# Reshaping an antibody interface with a DUF2188 protein

The target was a DUF2188 domain-containing protein from Nonomuraea dietziae. Its site spanned strands, loops and a helical face, and carried several arginines alongside acidic and nonpolar residues.

Target sequence: MAGQANSRDVVQRPDGSWAVTRPDGERALFTAETQAEAVKRASELLQRDGGGELRVHGTDGKVRDQRTIAPGNDPVPPKG

Starting antibody Fv: VH: EVQLQQSGAELVRPGALVKLSCKASGFTFTLAGMHWVKQRPEQGLEWIGWIEVKFGSTIYDPRFRGKASITADTSSNTAYLQLSSLTSEDAAVYYCATGGYYGDDGLSYWGQGTTLTVSA VL: DIQMTQSPSSLFASLGGKVTITCKASQDIKNELAWFQHKPGKGPRLLIHYASRLHPGIPSRFSGSGSGRDYSFSISNLEPEDIATYYCLQYLNKDTFGGGTKLEIK

A model of the two together, with the target as the first chain:
């Protein structure tokens, strides 16, 4: 059970942007313009951090998708 | 590349107010969180607070409430730290910092620091 | 709010030796812990994040471990450039630095 203590949520913000959060965290780790971008970056974060659970919330706040993310190598950040 | 360029050294009197700046480049500033950190030789590093740039929402360490005010200007890609009612305890080096591409709070990128001197 | 207790506040070690620094959190911080090196005149340098992950470009003689409330940081094969002050940082909630550890090498 890789990374069961690691969990990230992808949630929509009031302006329509998408944020990645921790279950117990008060602040966004980062915000993206699209859900797809937020999911991609959260997945890469979880891969770097030893794997874990990615939960994607719909615009109504309910979890609509949940995935187990396997551990990976530390990804190289994109330039710019 | 991510760069954080801080304003120059400040010499101010007790009781004054100062506003330090941190200009960001190399990433999408409006999607960022920006942190401020105080460093005194005898006291080490102290986290002051954080701002969610897009919404202006802030979180502060309780020790800095009423002392520090963090703001951001998206038109100039600049974060600010305002310190009020300055005393000798505020003399320090102040750093701005931000997370890496994945937004982790390990604070991967740091400005060069701004030295604040408070003298009578 | 989460408090971090870092030990020791200072230590001396020999070149080629090994040192271990600890941080204890007032509550479970779920491995959301980083270690920094700080030298005078420079900004802090991130060494380790998520308790045990080396930041890119950091030598493997630096290591971190721990879970829950209890975390450790070690430097093996000490070199002269390792003279610095080291800090832990919890970043689960309202980021908190440990008190720091000044490392001197004899």
């Amino acid at each position: 059970m890789a990374g069961q203590a690691n969990s990230r949520d992808v949630v929509q913000r009031p302006d329509g942007s998408w944020a990645v959060t921790r279950p117990d965290g008060e602040r966004a780790l980062f915000t993206a313009e699209t859900q797809a971008e937020a999911v991609k970056r959260a997945s890469e974060l979880l891969q770097r951090d030893g794997g874990g659970e990615l939960r994607v919330h719909g615009t109504d706040g309910k979890v609509r998708d949940q995935r187990t993310i396997a551990p990976g190598n530390d990804p190289v950040p994109p330039k710019g | 590349e991510v760069q954080l360029q801080q304003s120059g050294a400040e010499l101010v009197r007790p009781g004054a107010l100062v506003k330090l700046s941190c200009k960001a480049s190399g990433f999408t500033f409006t999607l960022a969180g920006m942190h401020w950190v105080k460093q005194r030789p005898e006291q080490g590093l102290e986290w002051i607070g954080w701002i969610e740039v897009k919404f202006g929402s802030t979180i502060y360490d309780p020790r800095f409430r009423g002392k520090a005010s963090i703001t951001a200007d998206t038109s100039s890609n600049t974060a600010y730290l305002q310190l009020s009612s300055l005393t000798s305890e505020d003399a320090a080096v102040y750093y701005c910092a931000t997370g890496g591409y994945y937004g982790d709070d390990g604070l991967s990128y740091w400005g060069q620091g701004t030295t604040l001197t408070v003298s009578a | 709010d989460i408090q971090m207790t870092q030990s020791p506040s200072s230590l001396f070690a020999s070149l080629g030796g090994k040192v271990t620094i600890t941080c204890k959190a007032s509550q479970d911080i779920k491995n959301e812990l980083a270690w920094f090196q700080h030298k005078p005149g420079k900004g802090p340098r991130l060494l380790i994040h998520y308790a045990s992950r080396l930041h890119p470009g950091i030598p493997s003689r630096f290591s971190g471990s721990g879970s829950g409330r209890d975390y450790s940081f070690s430097i093996s094969n000490l070199e002269p450039e390792d003279i610095a002050t080291y800090y832990c940082l919890q970043y689960l909630n309202k980021d908190t630095f440990g008190g720091g550890t000044k490392l001197e090498i004899k």

Binder residues are marked HC (heavy chain) or LC (light chain) and numbered sequentially along each chain; unmarked residues belong to the target. All structures and binding outcomes came from computer prediction, with nothing measured in the laboratory. Each variant was made from the best design so far, called the baseline, and compared with it.

## HC F55→L, HC D105→R, LC E32→D, LC L92→F

In the starting design, HC F55 lay against R13 and D15, and LC L92 grazed R22 and G25. HC D105 formed a salt bridge with R22, as did LC E32 with R8 and R22.

These four replacements gave what was probably a worse binder, by prediction, and were discarded. The variant could not be placed reliably, but putting arginine beside R22 plausibly turned attraction into repulsion.

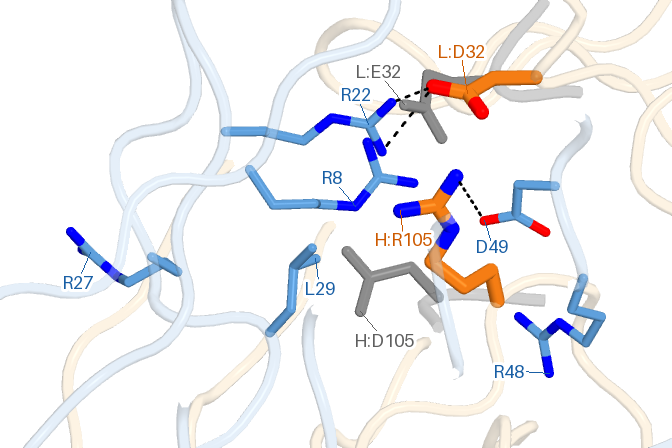
HC D105→R and LC E32→D near R8, R22 and R27, with old side chains gray, new ones orange and target residues blue. The close-ups each come from a single predicted structure, whose polar contacts are dashed; the text goes by what most predictions agree on, which may be fewer bonds.

## HC K54→E, HC Y102→D, HC D105→T, LC R53→K

HC K54 had paired with D15, and HC D105 with R22. HC Y102 rested against E44 and P75, while LC R53 hydrogen-bonded to the R48 backbone.

There was reason to expect weaker binding, so the baseline stood. No dependable structure emerged, although neither glutamate nor threonine could have preserved the original salt bridges.

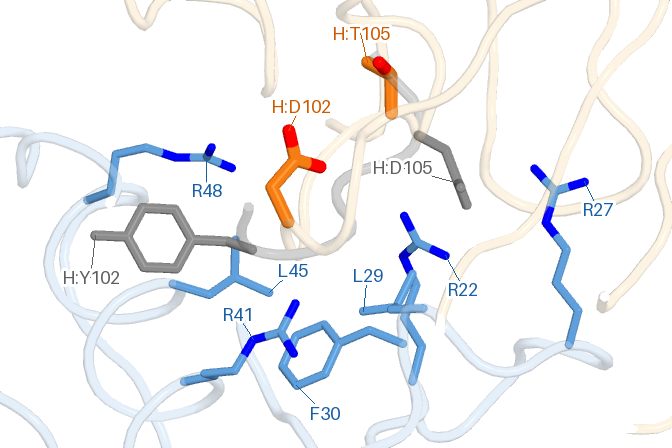
HC Y102→D and HC D105→T, overlaid on the baseline pose near R22, R41 and R48.

## HC I59→H, LC R53→D

HC I59 had contacted E26 and R27, and LC R53 had bonded to the R48 backbone.

When this pair was modeled, the complex was destabilized, and neither replacement was kept. The geometry was uncertain; an aspartate near D49 may have been repelled.

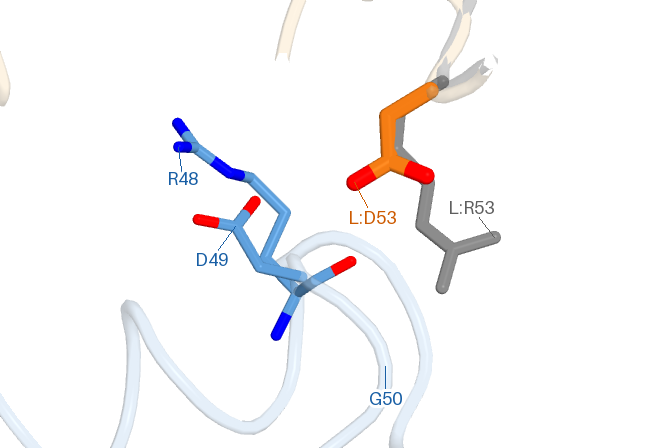
LC R53→D, overlaid on the baseline pose beside R48, D49 and G50.

## HC K54→D, HC F55→R, HC Y102→R, HC D105→I

HC K54 and HC D105 had bridged to D15 and R22, respectively. HC F55 met R13 and D15, and HC Y102 met E44 and P75.

Computed against the baseline, the outcome was negative for binding, and the variant was dropped. Its placement was unresolved, but the loss of two complementary charges was a possible cause.

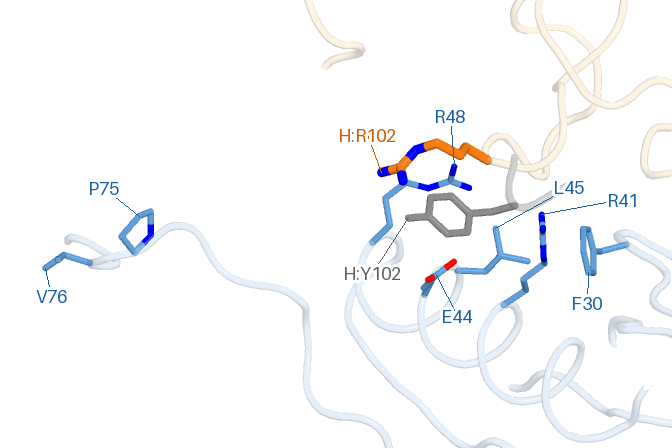
HC Y102→R near R41, E44, R48 and P75.

## HC L31→F, HC E52→D, HC Y102→E, LC D95→K

HC L31 had skimmed F30 through E33, and HC Y102 had touched E44 and P75. HC E52 paired with R13, and LC D95 with R27.

Against the target, this set made for a worse predicted binder and was rejected. The new contacts were uncertain, though lysine facing R27 would have brought like charges together.

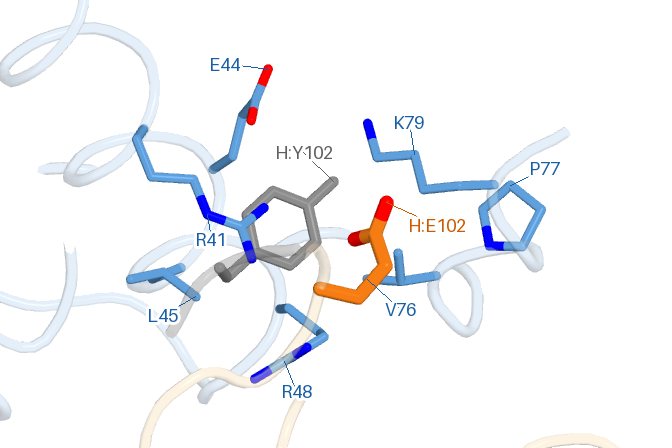
HC Y102→E near R41, E44 and R48.

## HC K54→R, HC F55→G, HC I59→E, LC R53→L

HC K54 and HC F55 had shared D15, the latter also meeting R13. HC I59 lay against E26 and R27, and LC R53 bonded to the R48 backbone.

The prediction for this set was a probably neutral change, leaving the baseline in place. HC R54 bridged to E33, HC G55 had no stable contact, and HC E59 and LC L53 only brushed R27 and D49, respectively. Elsewhere, HC Y101 gained contact with E44, and HC Y102 with R48. Gains and losses may have canceled.

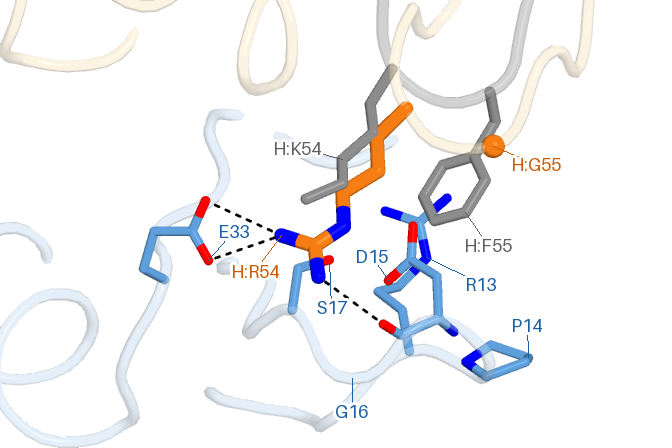
HC K54→R and HC F55→G near R13, D15 and E33.

## HC T30→R, HC L31→Y

HC T30 had made no lasting contact, and HC L31 had only skimmed F30 through E33.

There was reason to expect stronger binding, and this variant became the baseline. HC R30 formed a salt bridge with E33. HC Y31 lay along T31, A32 and E33, hydrogen-bonding to E33 and, backbone to backbone, to T31. HC Y102 also gained contact with R48 and a bond to the P75 backbone. Together, the longer side chains seemed to secure a previously loose edge of the interface.

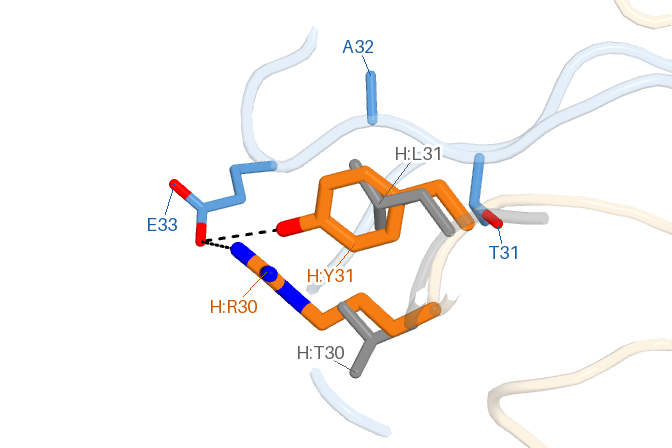
HC T30→R and HC L31→Y beside T31, A32 and E33.

## HC Y31→N, HC Y102→D

HC Y31 had covered T31 through E33, while HC Y102 contacted E44, L45, R48 and P75.

When these replacements were modeled, the complex was destabilized, so both tyrosines stayed. No reliable arrangement was found; short polar side chains presumably could not cover the same surface as the rings.

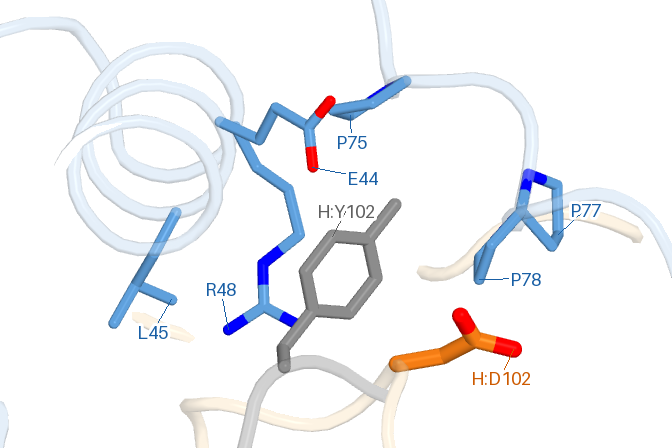
HC Y102→D, overlaid on the baseline pose near E44, L45, R48 and P75.

## HC E52→Q, LC H49→Y

HC E52 had paired with R13, and the framework residue LC H49 had rested against R48.

The computed outcome was strongly negative for binding, and the baseline was retained. The variant had no trustworthy placement. Neutral glutamine could not form the salt bridge, and tyrosine might have crowded R48, but these effects were not separated.

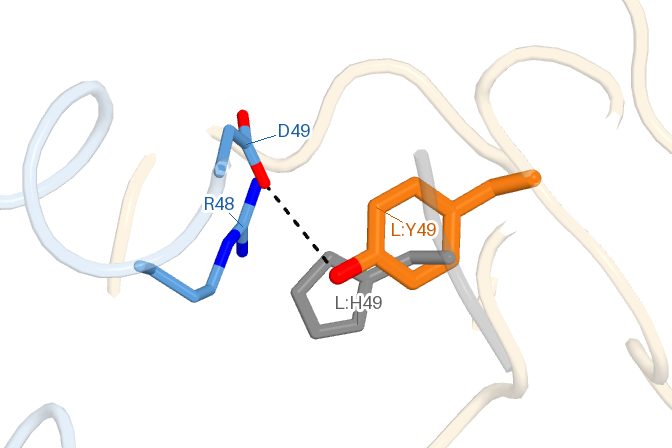
LC H49→Y beside R48 and D49.

## HC K54→R, HC G106→S

HC K54 had bridged to D15, whereas HC G106 lacked a steady partner.

Against the target, this pair made for a better predicted binder and was carried forward. HC R54 bridged to both D15 and E33 and lay against S17 and T31. HC S106 grazed R48, while LC R53 lost its packing there. Arginine's reach and broad guanidinium group offered a likely explanation, although serine's share was unknown.

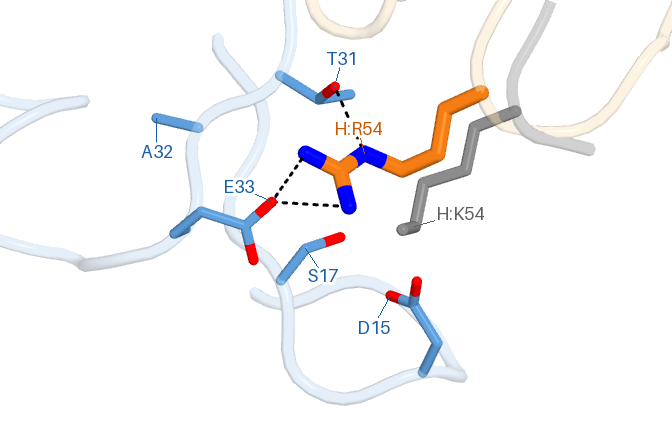
HC K54→R among D15, S17, T31 and E33.

## HC F55→V, HC Y101→L, LC R53→K, LC L92→I

HC F55 had met R13 and D15. HC Y101 hydrogen-bonded with R41 and E44 and touched P77 and P78. LC R53 skimmed R48 through G50, and LC L92 made a backbone hydrogen bond to R22.

These replacements gave what was probably a better binder, by prediction, and became the baseline. LC K53 settled against D49, while the other three made only glancing contacts. HC R30 gained a backbone bond to T31 and HC Y31 reached F30, although HC R54 lost its D15 bridge. The local contacts did not readily explain the gain; the antibody may have seated better along the strand.

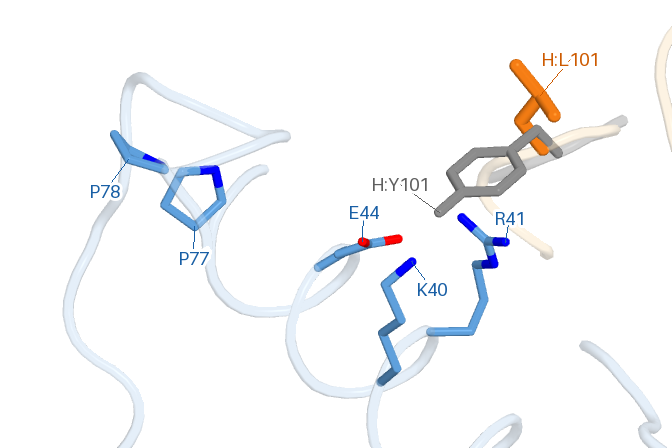
HC Y101→L near R41, E44, P77 and P78.

## HC D104→W, LC D28→S

HC D104 had touched L45 and paired with R48; LC D28 had no persistent contact.

There was reason to expect much weaker binding, and the pair was discarded. HC W104 lay along A28 through T31, bonding backbone to backbone with L29, and salt bridges to D15 and D24 appeared elsewhere. However, the R48 bridge vanished, as did the backbone bonds from HC R30 and HC Y31 to T31. The bulky ring apparently displaced more valuable interactions than it supplied.

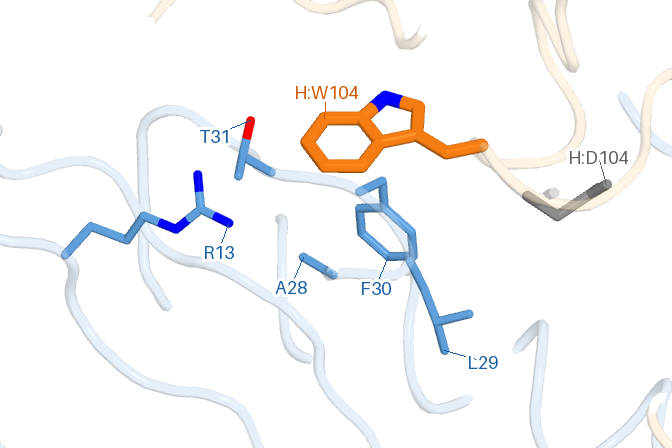
HC D104→W beside A28 through T31, with the old binder overlaid on the new pose.

## HC R54→N, HC G103→Y, LC I92→W, LC D95→R

HC R54 had engaged S17, T31 and E33, and LC D95 had paired with R27. HC G103 lightly touched L29, F30 and L45, as LC I92 did R22.

When this set was modeled, the complex was greatly destabilized, so the baseline stood. With no credible structure, the suspected causes were two lost salt bridges, repulsion from R27 and added bulk.

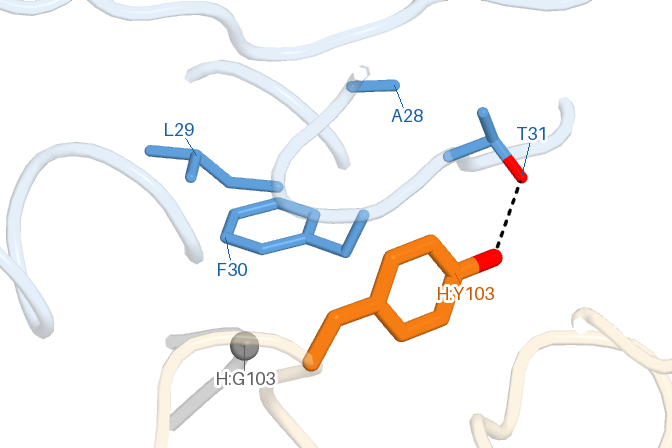
HC G103→Y near A28, L29, F30 and T31.

## HC L101→Y, LC I92→Q

HC L101 had only brushed R41, and LC I92 had brushed R22.

Computed against the baseline, the outcome was negative for binding, and neither replacement was kept. The restored tyrosine regained bonds to R41 and E44, glutamine skimmed R22 through G25, and LC K30 paired with D24. Yet HC R30 lost its bond to T31, and LC E32 its bridge to R8. Those losses may have outweighed the gains.

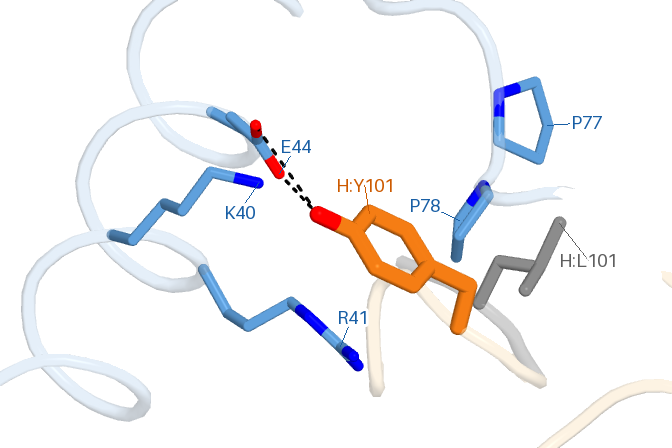
HC L101→Y near R41, E44 and P78.

## LC D28→N, LC I92→Y

LC D28 had lacked a stable partner, and LC I92 had grazed R22.

Against the target, this pair made for a far worse predicted binder and was rejected. LC N28 brushed M1, and LC Y92 hydrogen-bonded to D24 and, through its backbone, R22. Meanwhile, HC R30 and HC R54 lost their bonds to T31, suggesting that the light-chain replacements had disturbed the heavy chain's seating.

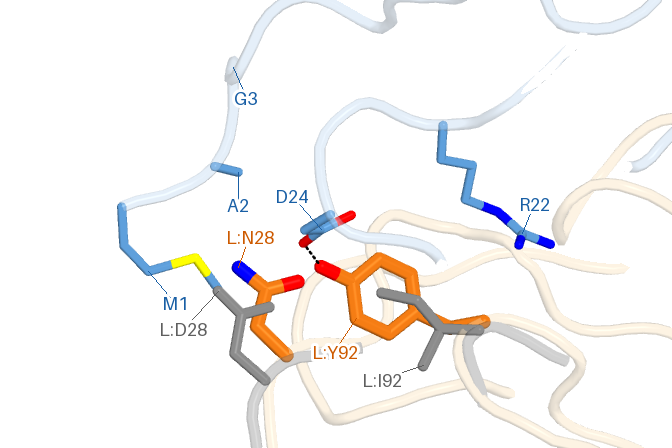
LC I92→Y and LC D28→N near M1, R22 and D24.

## HC E52→F, HC Y102→H, HC D105→A, HC S106→I

HC E52 had bridged to R13, and HC D105 to R22 and R27. HC Y102 rested against R48, which HC S106 just reached.

This set gave what was probably a much worse binder, by prediction, and was dropped. Its contacts could not be established, but removing the acids that served three arginines was a plausible cause.

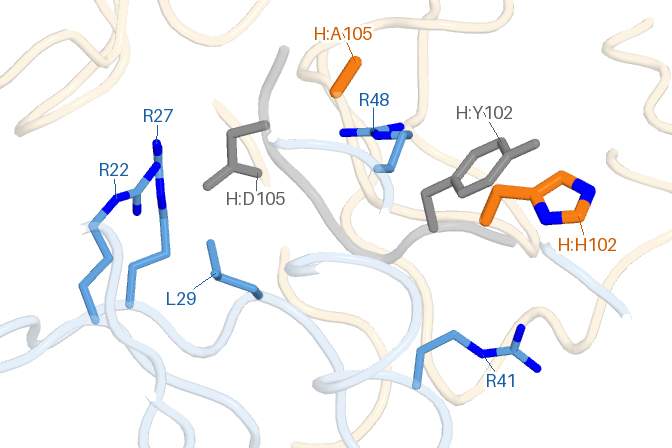
HC Y102→H and HC D105→A, overlaid on the baseline pose near R22, R27 and R48.

## HC Y31→F, HC G103→A, HC D104→S, LC E32→F

HC Y31 had covered F30 through E33 and hydrogen-bonded to E37, while HC G103 skimmed L29, F30 and L45. HC D104 paired with R48, and LC E32 with R8 and R22.

There was reason to expect far weaker binding, so the baseline remained. HC F31 kept its packing but lacked the hydroxyl for E37. HC A103 and HC S104 grazed L45 and R48, and LC F32 lay against R22. HC D105 gained a bridge to R8 but approached the like-charged D49, and HC R30 and HC R54 lost their T31 bonds. Removing two acids probably contributed to the decline.

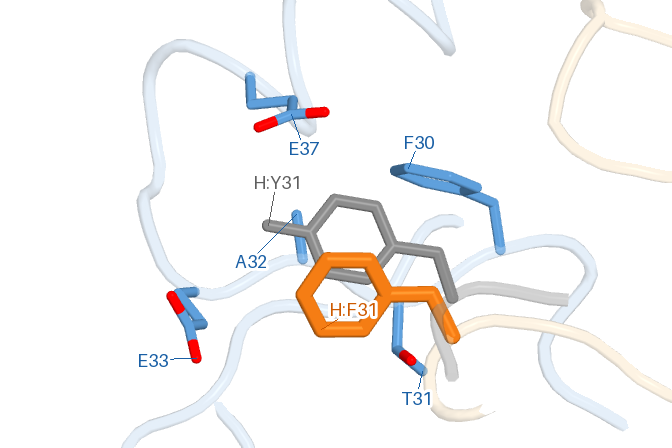
HC Y31→F beside F30 through E33 and E37.

## HC D105→W, LC I92→D

HC D105 had bridged to R22 and R27, while LC I92 only brushed R22.

When this pair was modeled, the complex was greatly destabilized, and the variant was discarded. HC W105 lay against R27, and LC D92 formed a salt bridge and a backbone bond with R22. HC R54 regained D15, but HC R30 and HC Y31 lost their backbone bonds to T31. An acid serving one arginine apparently could not make up for these disruptions.

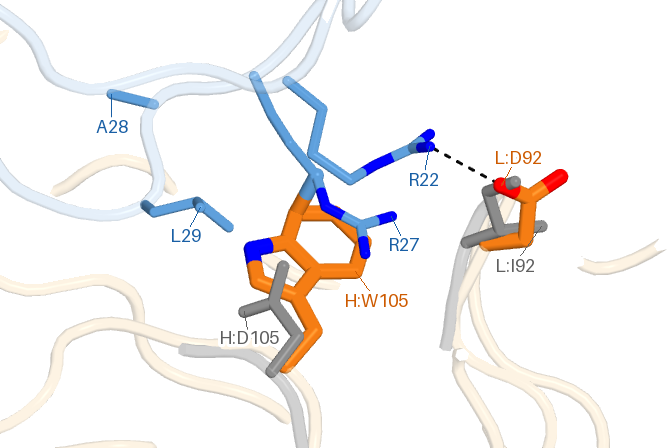
HC D105→W and LC I92→D near R22 and R27.

## The final design and the target's preferences

The best design combined HC T30→R, HC L31→Y, HC K54→R, HC F55→V, HC Y101→L, HC G106→S, LC R53→K and LC L92→I. It was predicted to bind far better than the starting antibody, with moderate confidence in its interface.

Final sequence: VH: EVQLQQSGAELVRPGALVKLSCKASGFTFRYAGMHWVKQRPEQGLEWIGWIEVRVGSTIYDPRFRGKASITADTSSNTAYLQLSSLTSEDAAVYYCATGGLYGDDSLSYWGQGTTLTVSA VL: DIQMTQSPSSLFASLGGKVTITCKASQDIKNELAWFQHKPGKGPRLLIHYASKLHPGIPSRFSGSGSGRDYSFSISNLEPEDIATYYCLQYINKDTFGGGTKLEIK

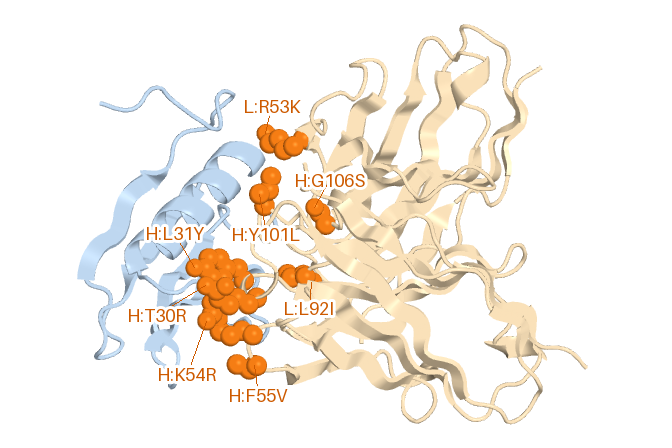
The final complex, with the target pale blue, the binder pale orange and side chains that differ from the start as orange spheres.

The predictions favored acids facing the target's arginines: HC E52 for R13, HC D104 for R48, HC D105 for R22 and R27, LC E32 for R8 and R22, and LC D95 for R27. Around T31 and E33, they favored the long, hydrogen-bonding side chains of HC R30, HC Y31 and HC R54. Aromatic packing completed the interface, with HC W50 against R27, HC Y102 and LC H49 against R48, and LC Y50 against N6 and D49. Modest aliphatic side chains sufficed at HC 55, HC 101 and LC 92.

Because replacements always came in groups, their individual roles remained inferences. Within that limit, the predictions argued against neutralizing or reversing the interface acids, replacing HC Y102, or adding large rings at HC 103 through HC 105 or LC 92. They also disfavored new contacts that came at the expense of the hydrogen bonds to T31.